User: What chemical problem does this site pose? The target is a fervidolysin-like N-terminal prodomain domain-containing protein from Campylobacterales.

Target sequence: MKIITIFFLLLASFVHASDNYYYQNNKQIKLTPVNSILRGNTNIDYYVNDKKILIGVSDKLIVKFYESSNLQKYLLEFNATVEKVLDVNLYLLKVKDKKSTLDVTNKLSEKEDIEYAHPDFLKTIKQR

Starting minibinder: SDEEERRRREIKKKIKEILKELIEDNRENGGSLEEMLEALQKEKEVIELAKEIGLSTDKIIKIFLKVVDIAEGGEYDESDFDDYLQ

This is the structural model for those sequences.
Amino acid sequence: MKIITIFFLLLASFVHASDNYYYQNNKQIKLTPVNSILRGNTNIDYYVNDKKILIGVSDKLIVKFYESSNLQKYLLEFNATVEKVLDVNLYLLKVKDKKSTLDVTNKLSEKEDIEYAHPDFLKTIKQR
Amino acid sequence: SDEEERRRREIKKKIKEILKELIEDNRENGGSLEEMLEALQKEKEVIELAKEIGLSTDKIIKIFLKVVDIAEGGEYDESDFDDYLQ
């Protein structure tokens, strides 16, 4: 049996375990990572969405509760802090590591008391 | 009344125009979603117009976020708001 064949099968298993996405209208929108060194900004990971738009993901996310009684519970669960109160039941949260932003946002979107959650997307200026 | 219905349609049109301008201004400047929401909340005209037709600030924010998501592809028009502005 060829070692290359076994290695390829193992690699395929690992690659499919880490898809990046966010929720929009209860649908998963796929994000494709890009080489992140556009200007040496180390606090932002860049992706291309399904419309080929370059978007940045920082360590921040936006969450809207129907009712905020579980806010502190989720801050502890996800190791997050409230960066800003944007409106009633609407918060800008900061997570510890920008690499966890998508995962935390998606888990929040699945909670029953959360109306919506989105990464605080940073959009780049597009060429004409 | 007929005058009230005409006023309501004018208000919806103005709201759509202002939301569209906010989206385009932010895309040009490369701001974050949080910065777009702050700009929306400072638009006193949109907040007052929405209140006149029974839309809360919360609902206007929700509508705005949905249209921003559609506009990520760069092509949208005022009709994309219509499903959300009743």

Reply: The site's strands and loops mix hydrophobic side chains with charges of both signs. A binder must cover target residues such as Ile62, Leu86 and Tyr116 while accommodating Lys84 and Asp120 nearby. All structures and outcomes here are computed, with no experiment behind them.

User: Each round applies swaps to the current lead, initially the starting binder. Would Gly30Val/Leu33Ala likely compromise its hold on the target?

Reply: Yes, the predicted loss is large, and the lead stays. Binder Leu33, in helix 2, rests against target Ile62 and Asp120, while its backbone hydrogen-bonds to Asp120 and Phe121. The variant has no reliable docking. Alanine may leave a cavity, or valine may strain the loop at position 30.

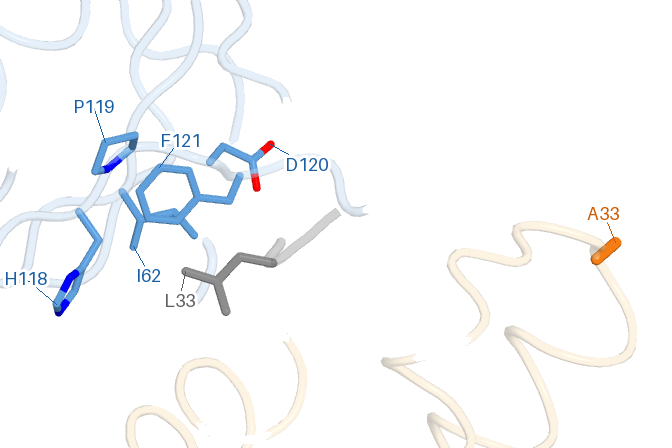
Leu33Ala overlaid on the lead's pose near target Ile62, Asp120 and Phe121, with the old side chain gray, the new orange and target residues blue. Here and below, any dashes link polar atoms that lie close in one sampled model; the text goes by what most predictions agree on, which may be fewer bonds.

User: Assess whether Ser32Asp/Glu34Asp is likely to gain or lose affinity.

Reply: It likely loses a great deal and is dropped. Binder Glu34 forms a salt bridge with target Lys84 but sits near Asp120, as does the binder's loop residue Ser32. No convincing complex emerges, perhaps because two short acids crowd that negative charge.

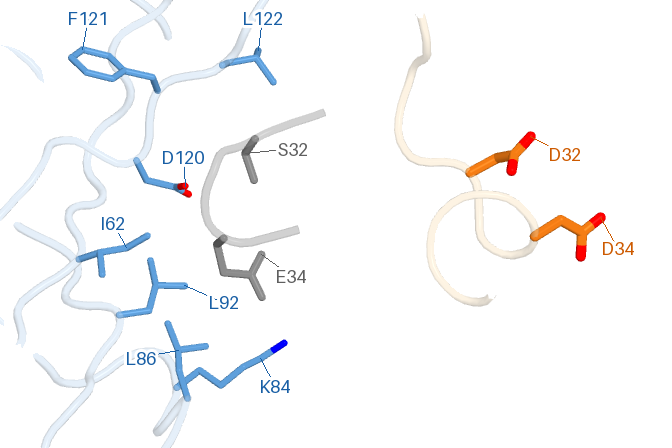
Ser32Asp/Glu34Asp overlaid on the lead's pose near target Lys84 and Asp120.

User: What does Glu28Ala/Glu34Leu do to the strength of the complex?

Reply: Nothing notable is predicted, so the lead stands. Binder Leu34 still touches target Leu86 and Leu92. It gives up the Lys84 salt bridge but removes the like charge beside Asp120, effects that may cancel. Binder position 28 only grazes target Ile125 either way.

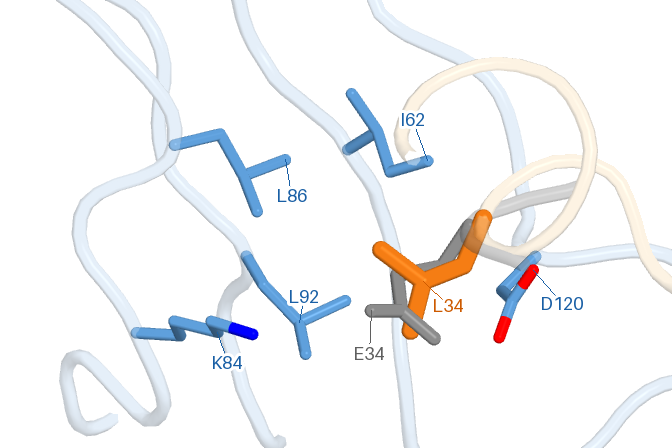
Glu34Leu near target Lys84, Leu86, Leu92 and Asp120.

User: What happens to binding with Ser32Asp/Glu34Asp/Glu72Asp?

Reply: It likely falls sharply, and the lead is unchanged. Shortening binder Glu72, a loop residue skimming target Lys51 and Lys123, does not rescue the paired aspartates. The docking is again uncertain.

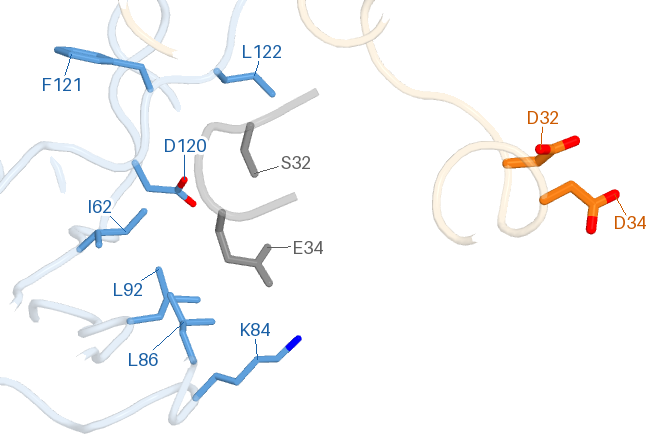
Ser32Asp/Glu34Asp overlaid on the lead's pose near target Asp120 and Leu122.

User: Would Glu34Thr/Asp58Ser/Gly73Ser likely weaken the hold?

Reply: Unlikely; it probably tightens, and this becomes the current lead. Binder Thr34 donates a hydrogen bond to target Asp120, where glutamate placed a like charge. Binder Ser73 meets target Lys51, and binder Ile61 gains contact with target Asp87. The salt bridges to target Lys84 and Lys64 from binder positions 34 and 58 disappear, so they seem dispensable. No single swap can claim the gain.

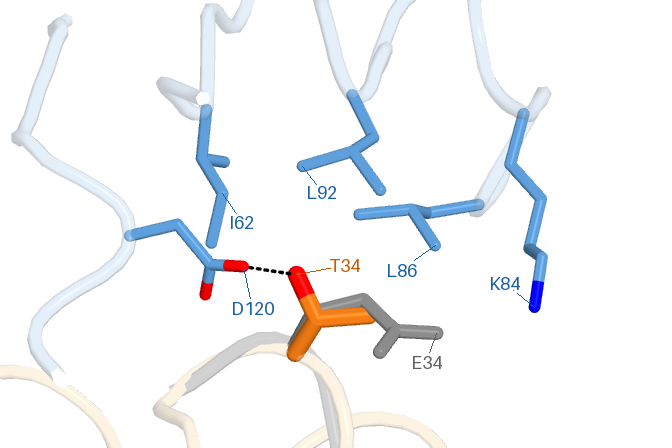
Glu34Thr near target Lys84, Leu92 and Asp120.

User: Is Ser32Asp/Glu72Asp likely to gain or lose affinity?

Reply: It likely loses affinity and is set aside. Binder Asp72 preserves the salt bridge that Glu72 makes with target Lys123 in this lead. Binder Asp32, however, presses against target Asp120, making repulsion the more plausible cause.

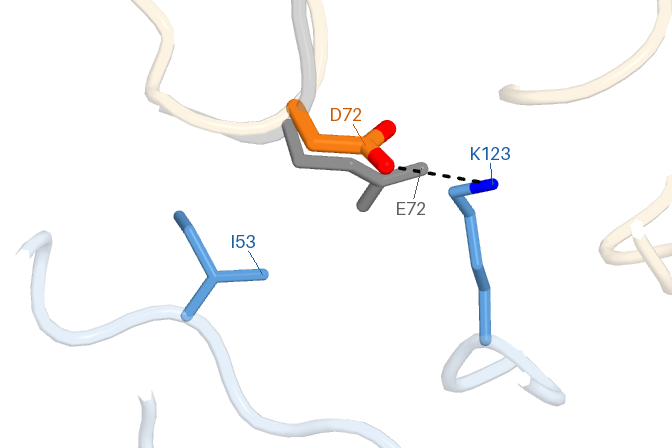
Glu72Asp near target Ile53 and Lys123.

User: How does Asn29Trp/Ser32Ile/Ile61Tyr affect the strength of the complex?

Reply: It weakens it greatly in the prediction, so the lead stays. Binder Ile61, in helix 4, fits against target Asp87 and Leu90, while binder Asn29 has no lasting contact. Added bulk at 61 or 32 may obstruct the fit, but without a dependable model the cause stays open.

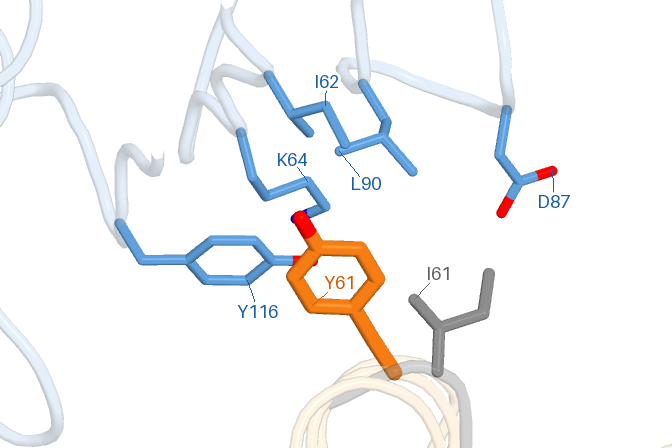
Ile61Tyr overlaid on the lead's pose near target Asp87 and Leu90.

User: What happens to binding with Ser32Thr/Glu38Arg/Asp69Glu?

Reply: It likely drops steeply, and nothing carries forward. Binder Glu38 pairs with target Lys84, and binder Asp69 hydrogen-bonds to target Tyr22. The variant finds no settled placement. Arginine could repel Lys84, though the longer acid at 69 or branching at 32 may also contribute.

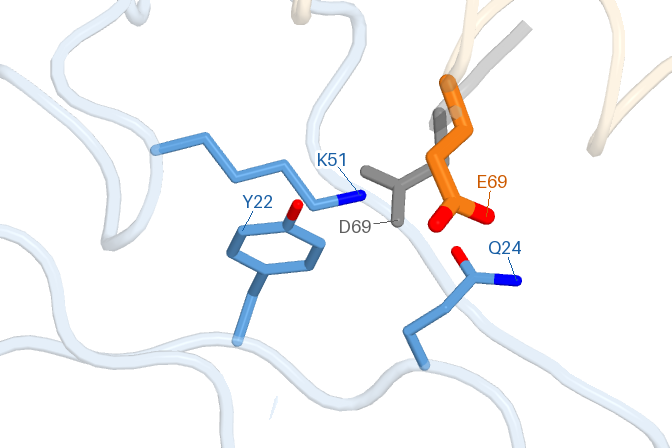
Asp69Glu overlaid on the lead's pose near target Tyr22 and Gln24.

User: Would Glu4Lys/Asn26Met/Gln41Leu likely compromise the hold?

Reply: Unlikely; it probably stays the same, as does the lead. Binder Leu41 trades glutamine's hydrogen bond to the target Leu86 backbone for contact with Asp87, so that bond appears replaceable. Binder Glu38 gains target Leu86, while binder Ile61 loses Asp87 and Leu90. The new helix 1 residues make no lasting contact.

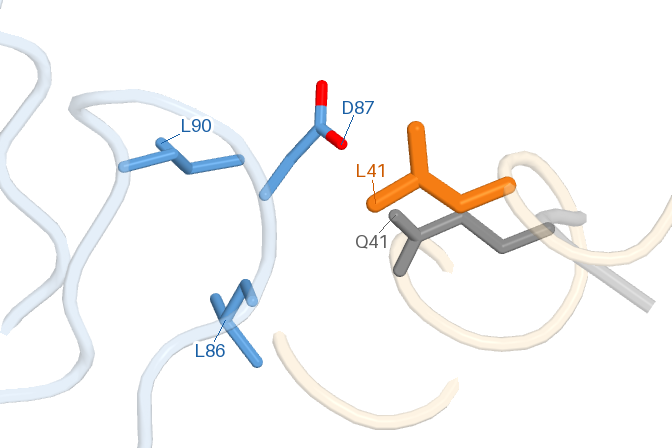
Gln41Leu near target Leu86, Asp87 and Leu90.

User: Assess the likely affinity change for Asn29Trp/Leu65Tyr/Lys66Gln.

Reply: A loss is likely, and the variant is discarded. Binder Tyr65 reaches beyond target Tyr116 to Ile62 and His118, binder Gln66 hydrogen-bonds to target Asn25, and binder Trp29 brushes target Ile125. But binder Leu33 shifts from target Ile62 to Phe121, and binder Asp69 loses its bond to target Tyr22. The ring may displace its neighbours.

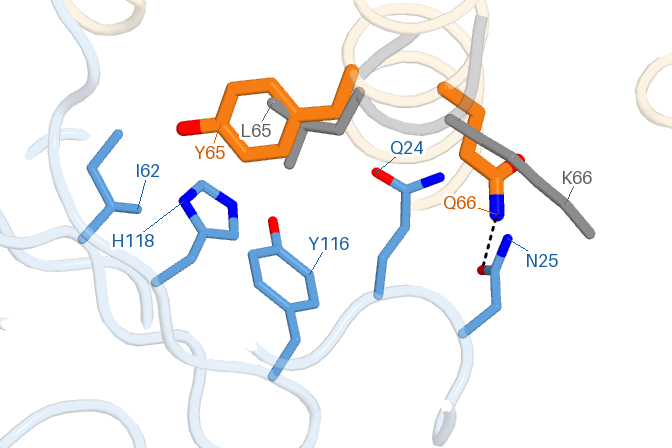
Leu65Tyr/Lys66Gln near target Asn25, Ile62, Tyr116 and His118.

User: What does Leu33Phe/Glu38Gln do to the complex?

Reply: It is predicted to weaken it greatly, so the lead stands. Binder Phe33 keeps the backbone bonds but no longer nestles against target Asp120. Neutral binder Gln38 touches target Leu86 and forfeits the Lys84 salt bridge, while binder Ile61 loses target Leu90. Either swap could be responsible.

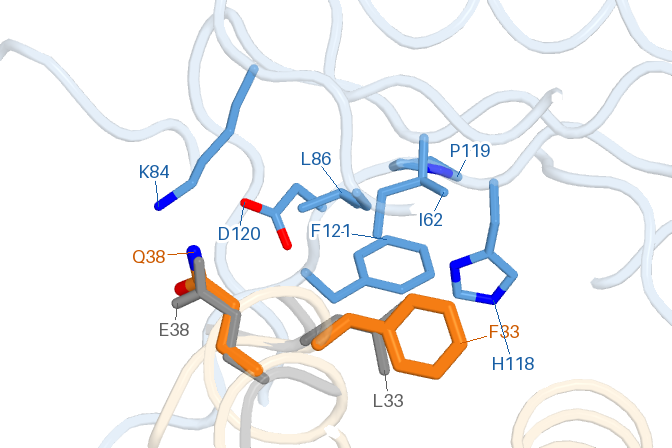
Leu33Phe/Glu38Gln near target Ile62, Lys84 and Asp120.

User: What happens to binding with Glu38Asp/Ile70Leu/Glu72Ala?

Reply: It likely goes down, leaving the lead in place. Binder Asp38 retains the salt bridge to target Lys84 but packs less against it. Binder Ala72 cannot pair with target Lys123, though binder Asp69 takes over, and binder Ser58 gains a bond to target Asp87. Binder position 70 stays off the interface. These trades do not clearly explain the decline.

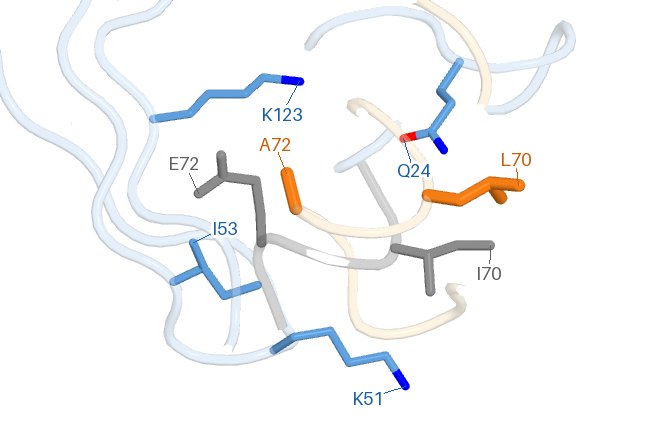
Ile70Leu/Glu72Ala near target Lys51, Ile53 and Lys123.

User: Would Leu33Phe/Gln41Asn likely loosen the hold?

Reply: Yes, the predicted loss is severe, with no credible docking, so the lead stays. Binder Asn41 may fall short of the target Leu86 backbone, but that bond seemed replaceable earlier. Suspicion falls on binder Phe33, whose ring may fit poorly between target Ile62 and Asp120.

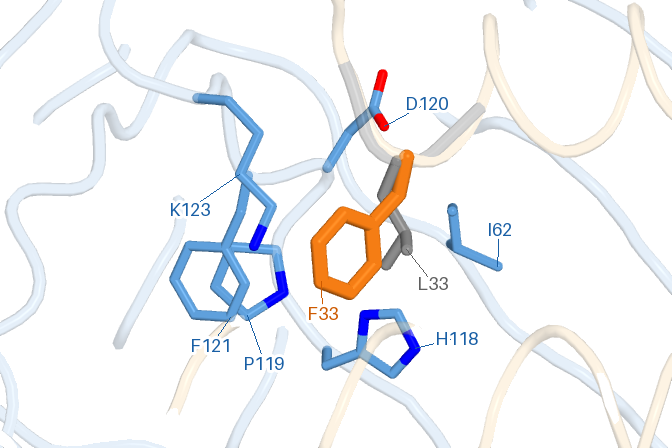
Leu33Phe overlaid on the lead's pose near target Ile62, His118 and Asp120.

User: Is Leu37Ile/Lys66Met likely to gain or lose affinity?

Reply: It likely gains, and becomes the current lead. As before, binder position 37 only grazes target Ile62 and Leu86, and 66 skims Gln24 and Asn25. Binder Lys62 gains target Tyr116, while binder Leu33 moves from target Ile62 to Phe121. Subtle repacking may help, but the contacts give no clear reason.

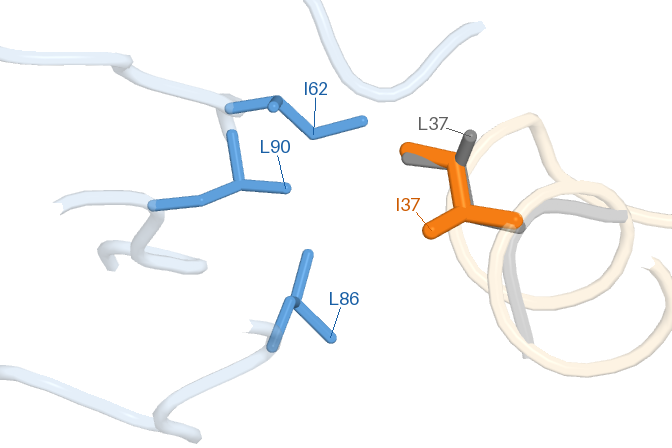
Leu37Ile near target Ile62, Leu86 and Leu90.

User: What does Thr34Asn/Leu65Ile do to the strength of the complex?

Reply: It is predicted to strengthen it, making this the current lead. Binder Asn34 hydrogen-bonds to both target Lys84 and Asp120, as an amide can both accept and donate, and lies against Leu86 and Leu92. Binder Ile65 adds target His118 to its Tyr116 contact. Binder Leu33 also packs against target Ile62 and Asp120 again, in place of Phe121.

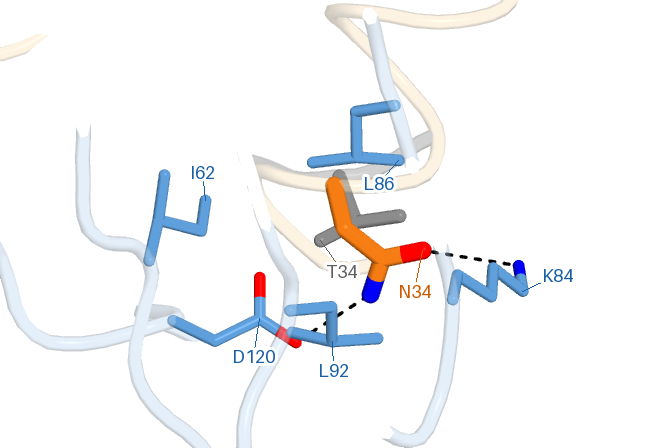
Thr34Asn near target Lys84, Leu86, Leu92 and Asp120.

User: What happens to binding with Arg27Lys/Asn34Thr/Glu72Asp?

Reply: It likely stays put, and the lead is kept. Binder Thr34 bonds to target Asp120 but not Lys84, while binder Asp72 gains a salt bridge with target Lys123, perhaps compensating. Binder Lys27 remains peripheral. Asparagine therefore seems optional at 34.

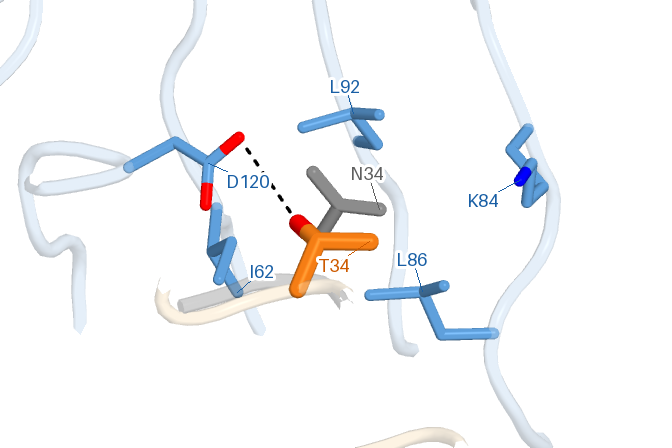
Asn34Thr near target Lys84, Leu86 and Asp120.

User: Which design comes out best, and what does this target want?

Reply: The best carries Glu34Asn/Leu37Ile/Asp58Ser/Leu65Ile/Lys66Met/Gly73Ser. Its modelled interface is confident, and its predicted binding is far better than at the start.

Final minibinder: SDEEERRRREIKKKIKEILKELIEDNRENGGSLNEMIEALQKEKEVIELAKEIGLSTSKIIKIFIMVVDIAESGEYDESDFDDYLQ

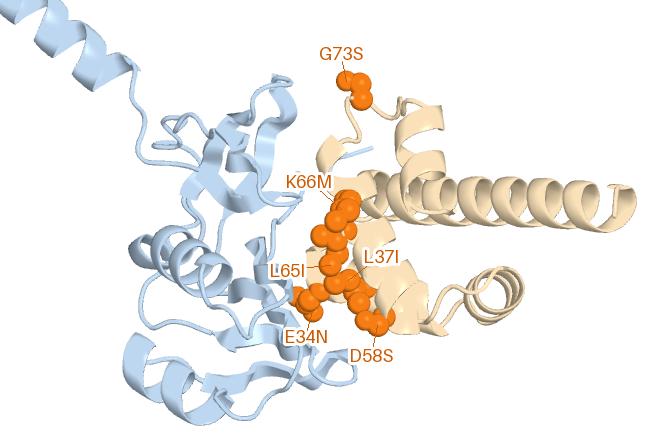
The whole final complex, with the target pale blue, the binder pale orange and side chains that differ from the start as orange spheres.

The predictions favor an anchor around target Asp120: serine at binder position 32, leucine at 33 with its backbone bonded to Asp120 and Phe121, and a neutral hydrogen-bonding residue, asparagine or threonine, at 34. Along helix 2, they favor binder Glu38 opposite target Lys84, while position 41 accepts glutamine or leucine.

On helix 4, they favor medium aliphatic side chains at 61, against target Asp87 and Leu90, and at 65, against Tyr116 and His118. Binder Lys62 pairs with target Glu115, binder Met66 covers target Gln24 and Asn25, and binder Asp69 hydrogen-bonds to target Gln24 and His118.

Since swaps always come in groups, the warnings are inferences. The predictions disfavor aspartates beside target Asp120, aromatic rings at binder positions 33, 61 or 65, shrinking Leu33, and shortening Glu38 or removing its negative charge.